A tryptophan in a helix marked the binding site on this target, a concanavalin A-like lectin/glucanase from leotiomyceta. Charged residues lay around it, and a strand ran nearby. Structures and binding outcomes alike were computed, and nothing was measured.

Target sequence: MVQLTSLLVPLFAVASLASSSPKCLTDDEAWSFSRRWLDIWSTGKLTKESQLYKLVTKNVLNLDGTYGAATIGIDALYASATYVDPLVTDVVQSPEFVFHSCDSIAARWSYNAVSTGNGSTVPAGTKIFLEGIELLTVDLKSRLIYNSTSSADWVLLATQLGQTVNL

Starting 79-residue minibinder: MKFSIRKNEKGEPQSAFLRNDDFLIMINEGDDDYDLDLFIKKNGKFIDYPRGKLTLEEAEKAIKILKKLGKILKKLEEK

The starting binder met the tryptophan, Trp31, with Leu24, Met26, Phe39 and Phe46. Arginines on its first two strands paired with target Asp28 and Glu29, while its acidic residues reached target Arg35 and several lysines. Each candidate was made from the best design so far and compared with it.

## Candidate 1

Phe17Tyr and Met26Phe in the binder produced far looser predicted binding. Phe17 had rested on target Asp28 and Ser32, and Met26 on Trp31 and Arg35. No reliable pose emerged, perhaps because the bulkier side chains crowded the target helix.

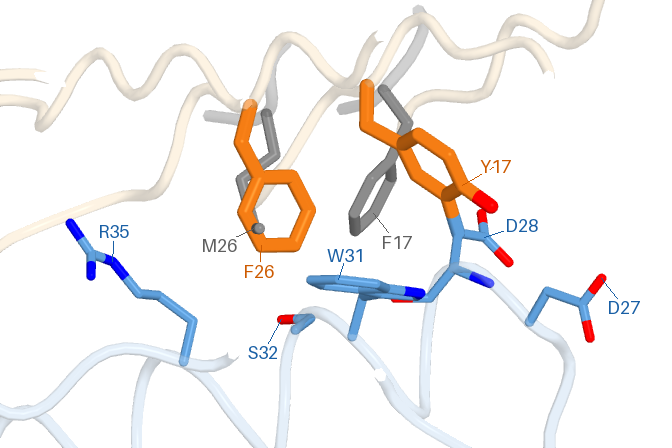
Met26Phe and Phe17Tyr near target Asp28, Trp31 and Arg35, with old side chains gray, new ones orange and target residues blue. Dashes in these pictures mark polar contacts in a single prediction; the description keeps to bonds found in a majority of the models.

## Candidate 2

The binder was altered by Arg19Tyr and Arg51Gln, and its modelled grip loosened greatly. The arginines had formed salt bridges with target Asp28 and Asp39, respectively. Neutral replacements could not supply these, though the uncertain pose left the cause open.

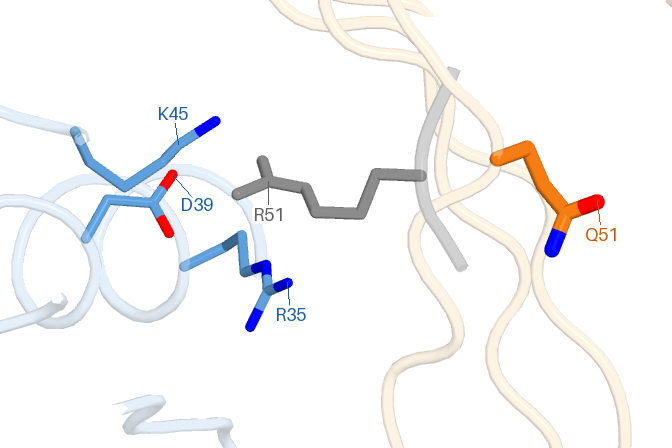
Arg51Gln, laid onto the earlier pose, near target Arg35, Asp39 and Lys45.

## Candidate 3

Under Arg19Tyr and Met26Val, predicted affinity fell steeply. The binder could not be placed with confidence. Tyrosine again removed the charge facing target Asp28, and valine may have been too short to cover Trp31 and Arg35.

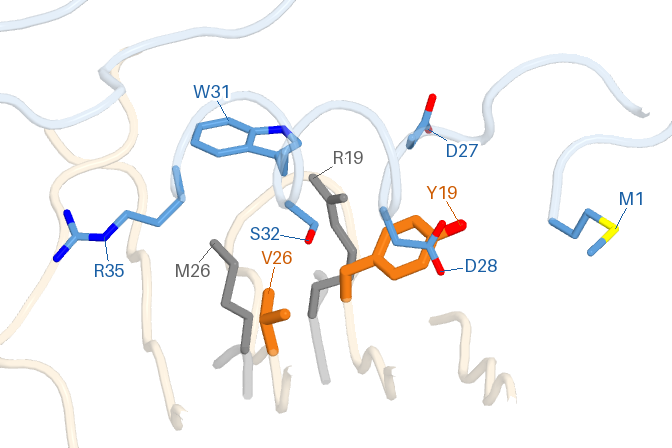
Arg19Tyr and Met26Val near target Asp28, Trp31 and Arg35.

## Candidate 4

Adding Phe46His and Lys53Glu was expected to make binding much weaker. His46 kept the packing on target Trp31 and the backbone hydrogen bond to Glu96, and gained further contact with Glu96. Glu53 removed a like-charge encounter with target Lys45 but hardly reached it. These changes did not explain the loss, although the pose shifted and packing on target Lys54 and Arg35 was reduced.

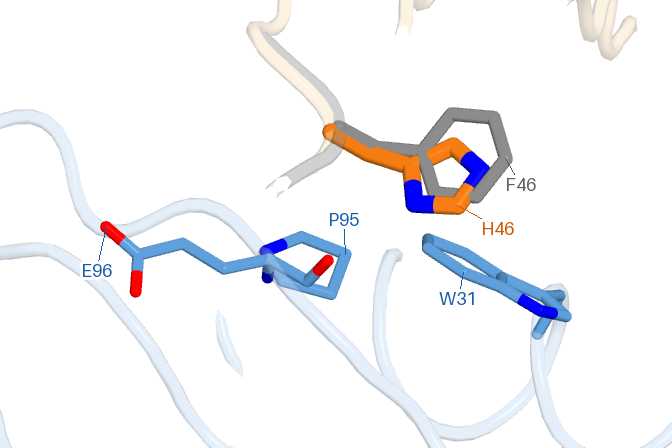
Phe46His beside target Trp31, Pro95 and Glu96.

## Candidate 5

Gly30Asn and Asp48Glu produced tighter predicted binding, and both were carried forward. Glycine had only grazed target Lys54, whereas Asn30 hydrogen-bonded to target Gln51. The longer Glu48 kept the salt bridge to target Arg35 and the hydrogen bond to Ser94, and now packed against that serine. Together these gains may have outweighed binder Asp37's lost bridge to Arg35.

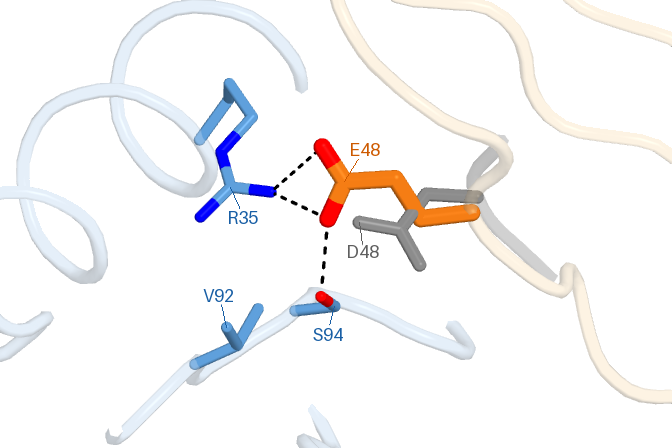
Asp48Glu near target Arg35, Val92 and Ser94.

## Candidate 6

With Glu29Gly and Arg51Glu, the binder's computed grip slackened sharply. No dependable pose remained. Glycine gave up the salt bridge to target Lys54 and may have destabilized its strand, while Glu51 put an acid where arginine had paired with target Asp39.

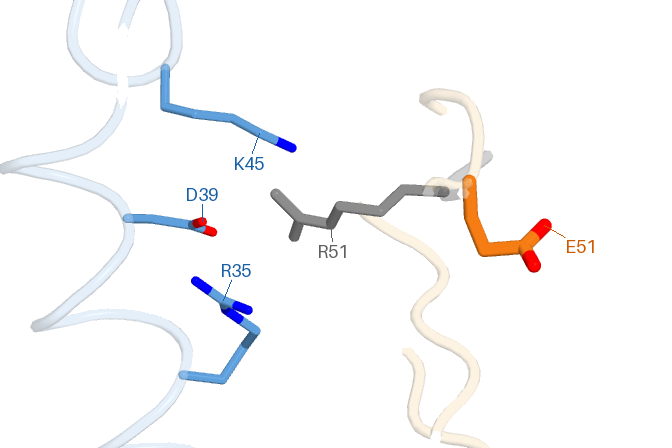
Arg51Glu near target Arg35, Asp39 and Lys45.

## Candidate 7

Under Ser4Val and Arg51Ser, predicted affinity rose, making this the best design so far. Val4 packed on target Asp28 in place of serine's hydrogen bond. Ser51 made no lasting contact, giving up the bridge to target Asp39 but also the crowding of positive charge near target Arg35 and Lys45. Binder Arg6 took over Asp28 from Arg19 and hydrogen-bonded to target Thr26, while Phe17 moved onto Trp31. Neither replacement could be credited alone.

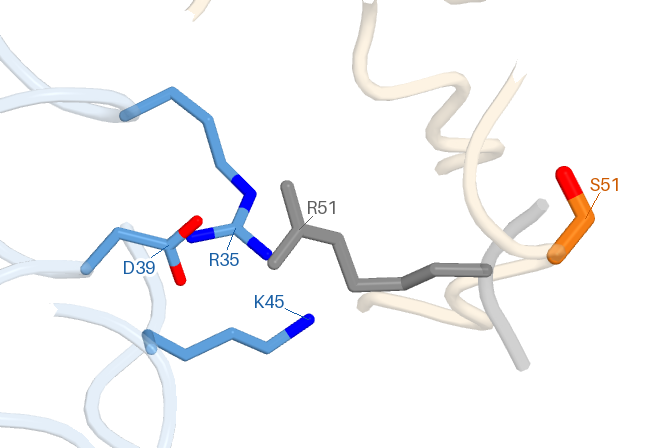
Arg51Ser near target Arg35, Asp39 and Lys45.

## Candidate 8

Adding Arg19Pro and Lys45Leu was predicted to weaken binding severely. The pose became uncertain. Arg19 by now only brushed the target, but proline could have disrupted its strand. Leucine could not replace binder Lys45's salt bridge to target Glu131.

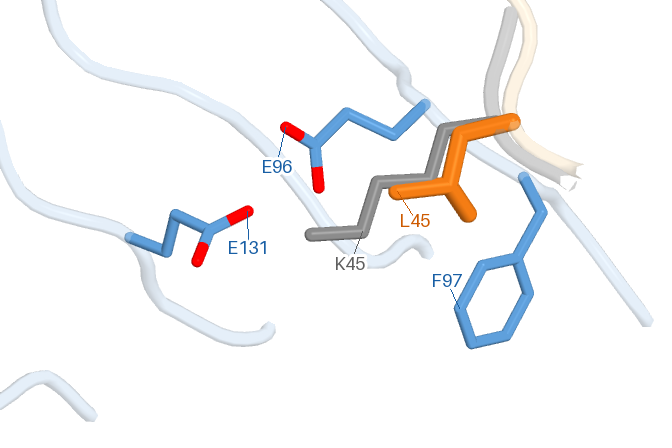
Lys45Leu, laid onto the earlier pose, near target Glu96, Phe97 and Glu131.

## Candidate 9

Phe46His and Gly70Ala gave tighter modelled binding, and both were kept. His46 again held target Trp31 and the backbone bond to Glu96, adding packing and another hydrogen bond to Glu96's backbone. Binder Lys2 gained a bridge to target Asp27. Ala70, like the glycine, made no steady contact but may have stabilized the binder's helix. Since His46 also appeared in candidate 4, its partner replacement or the intervening changes evidently mattered.

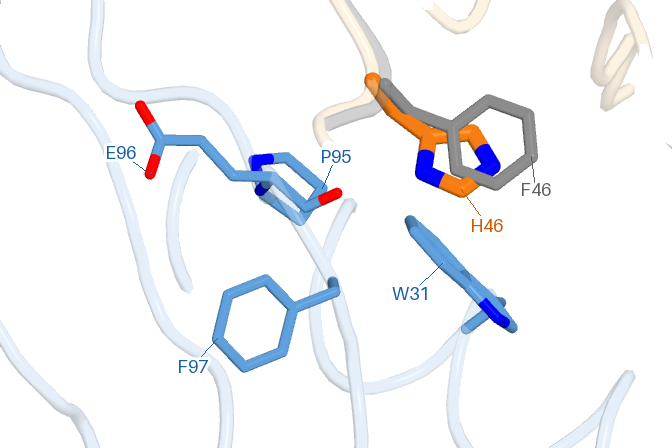
Phe46His beside target Trp31, Pro95, Glu96 and Phe97.

## Candidate 10

The binder received Phe17Leu and Lys45Met, and its predicted hold loosened greatly. Leu17 still touched target Asp28 and Trp31, and Met45 still lay against Glu96. The clear casualty was the salt bridge to target Glu131, though leucine's smaller surface may also have contributed.

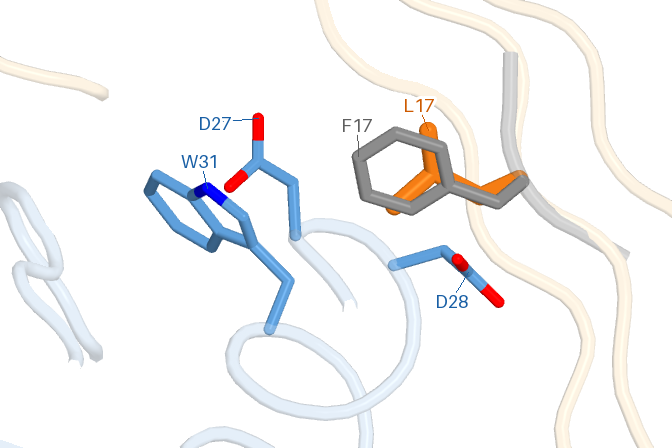
Phe17Leu near target Asp27, Asp28 and Trp31.

## Candidate 11

Under Arg6Asn and Ser51Asp, computed affinity dropped a long way. The short, neutral Asn6 lost arginine's hold on target Thr26, Asp28 and Glu29. Where serine had scarcely touched target Lys45, Asp51 formed a salt bridge, but it also sat close to the like-charged Asp39. Binder Lys2 and Arg19 turned to Asp28, apparently without compensating.

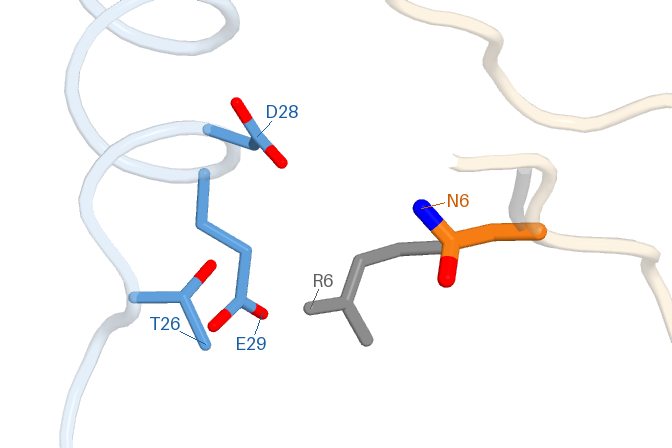
Arg6Asn near target Thr26, Asp28 and Glu29.

## Candidate 12

Adding Leu24Phe and Asp31Gln was expected to make binding far weaker. No convincing pose was found. Binder Asp31 had bridged to target Lys48 and hydrogen-bonded to Ser50, and glutamine lacked its charge. Phenylalanine may have been too large for leucine's place against target Trp31.

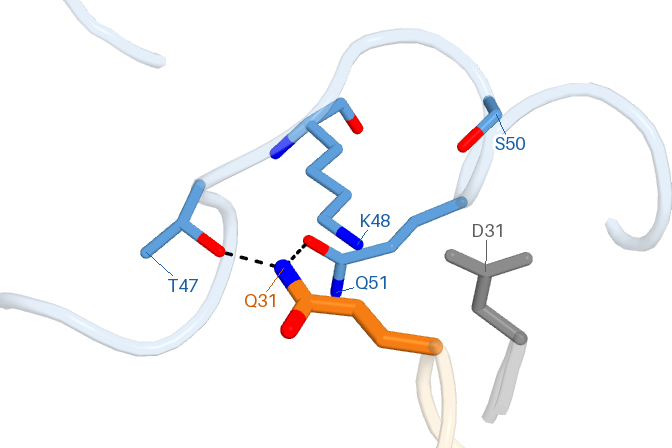
Asp31Gln near target Lys48, Ser50 and Gln51.

## Candidate 13

Arg6Thr and Phe17Ile produced looser predicted binding. Thr6 no longer engaged target Thr26, Asp28 or Glu29, and Ile17 kept Asp28 but lost Trp31. Binder Arg19 returned to Asp28, which may have softened the loss.

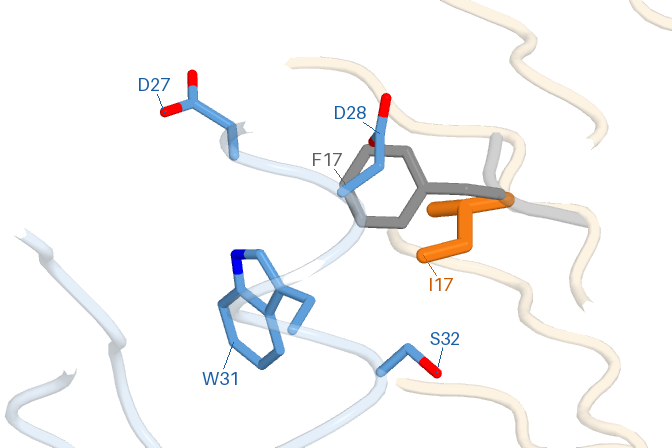
Phe17Ile near target Asp28, Trp31 and Ser32.

## Candidate 14

The binder was altered by Arg19Leu and Asp37Trp, which greatly loosened its modelled grip. Its placement became unreliable. Arg19 had been marginal to the interface, whereas Asp37 had packed on target Arg35 near Asp39, where a bulky indole might not fit.

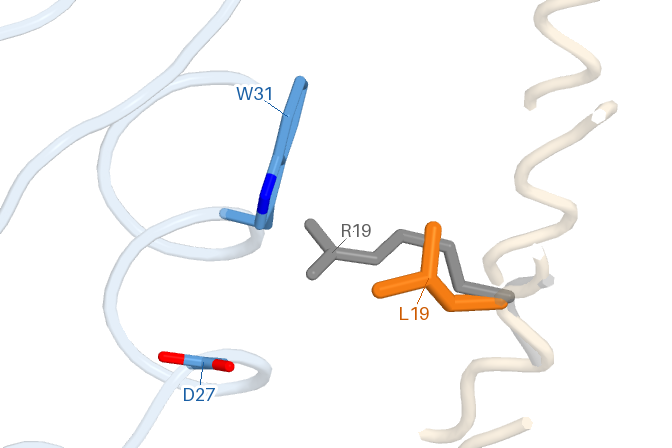
Arg19Leu, laid onto the earlier pose, near target Asp27 and Trp31.

## Candidate 15

Under Leu24Phe and Phe39Ile, predicted affinity declined sharply. Again there was no trustworthy pose. Leu24 had packed on target Trp31, and Phe39 on Arg35 and Pro95. Enlarging one and shrinking the other probably spoiled the fit, despite keeping both hydrophobic.

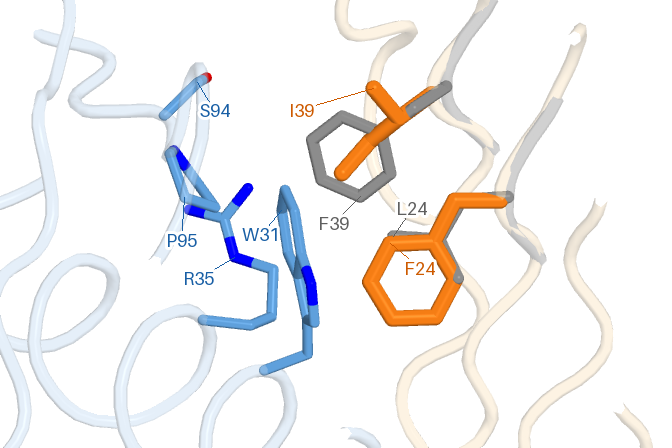
Leu24Phe and Phe39Ile, laid onto the earlier pose, near target Trp31, Arg35 and Pro95.

## Candidate 16

Adding Arg6Leu and Arg19Gln was predicted to make binding weaker. Leu6 only skimmed target Glu29, surrendering arginine's salt bridges and hydrogen bond, and binder Phe17 slipped off Trp31. Gln19 gained a hydrogen bond to target Asp28, seemingly too little in exchange.

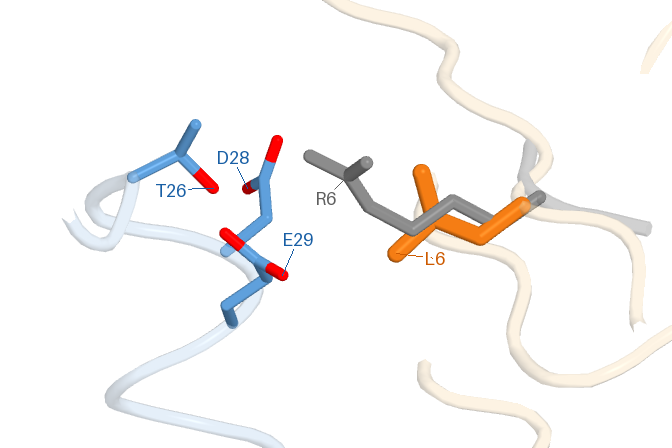
Arg6Leu near target Thr26, Asp28 and Glu29.

## Candidate 17

Phe17Glu and Glu29Asp produced much looser computed binding. The pose could not be established. Glu17 put a negative charge where the ring had met target Asp28 and Trp31, and the shorter Asp29 may have struggled to reach target Lys54.

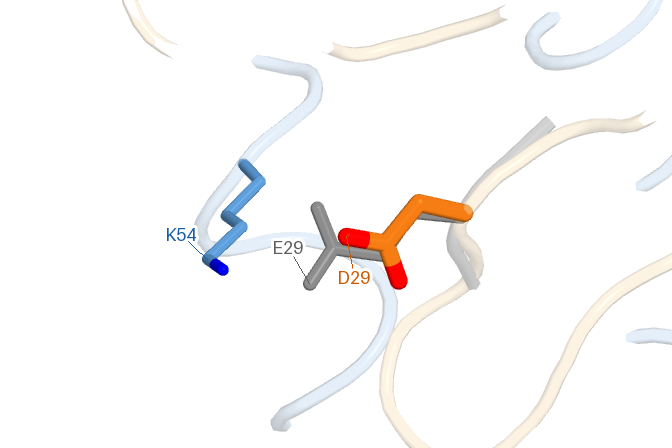
Glu29Asp, laid onto the earlier pose, near target Lys54.

## Candidate 18

With Lys2Tyr and Asp37Ser, the binder's predicted grip stayed about the same, and neither was kept. Tyr2 traded the salt bridge to target Asp27 for packing on Asp27 and Asp28 and hydrogen bonds to Asp28. Ser37 largely left target Arg35 but removed a like charge near Asp39. Gains and losses may have balanced.

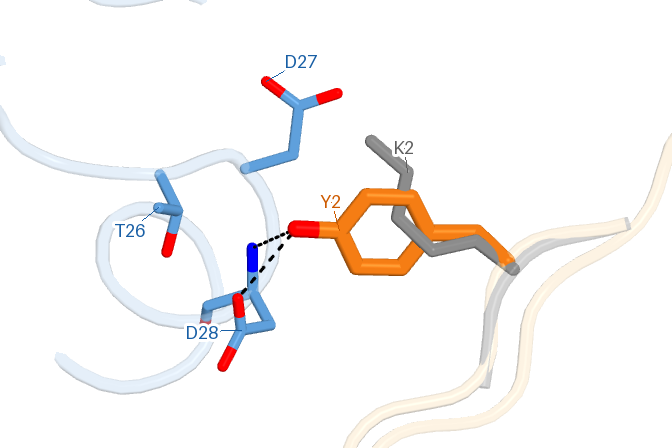
Lys2Tyr near target Thr26, Asp27 and Asp28.

## The best design

Candidate 9 was best overall, carrying Ser4Val, Gly30Asn, Phe46His, Asp48Glu, Arg51Ser and Gly70Ala. It was predicted to bind far better than the start, with a confidently modelled interface.

Final sequence: MKFVIRKNEKGEPQSAFLRNDDFLIMINENDDDYDLDLFIKKNGKHIEYPSGKLTLEEAEKAIKILKKLAKILKKLEEK

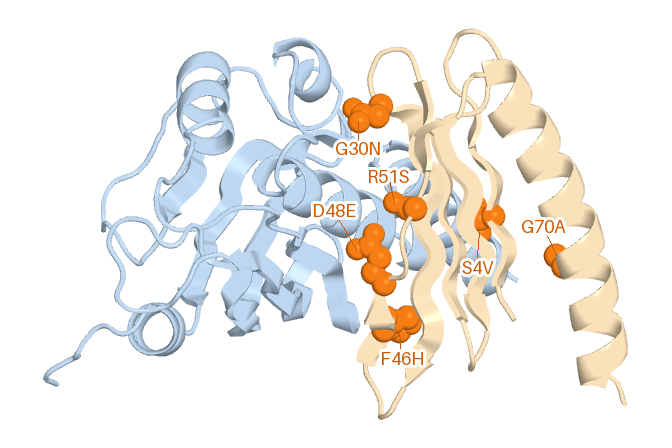
The final complex, with the target pale blue, the binder pale orange and side chains differing from the start as orange spheres.

## What the target wanted

Because replacements came in pairs, preferences at single positions remained inferences. The predictions favored a closely fitted nonpolar surface over target Trp31, Arg35 and Pro95, built from binder Phe17, Leu24, Met26 and Phe39. Every candidate that altered one of these fared worse. Binder His46 adjoined this surface, bonding to the backbone of target Glu96.

Around it, the predictions favored complementary charges: binder Arg6 for target Asp28 and Glu29, Lys45 for Glu131, Glu48 for Arg35, Glu29 for Lys54, and Asp31 and Asp32 for Lys48. Binder Asn30 supplied a hydrogen bond to target Gln51. Small, neutral residues suited binder positions 4 (valine) and 51 (serine), while positions 2 and 37 tolerated tyrosine and serine together.

The predictions argued against resizing the nonpolar core, neutralizing binder Arg6 or Lys45, putting proline in a strand, or placing tryptophan at position 37 or an acid at position 51, near target Asp39.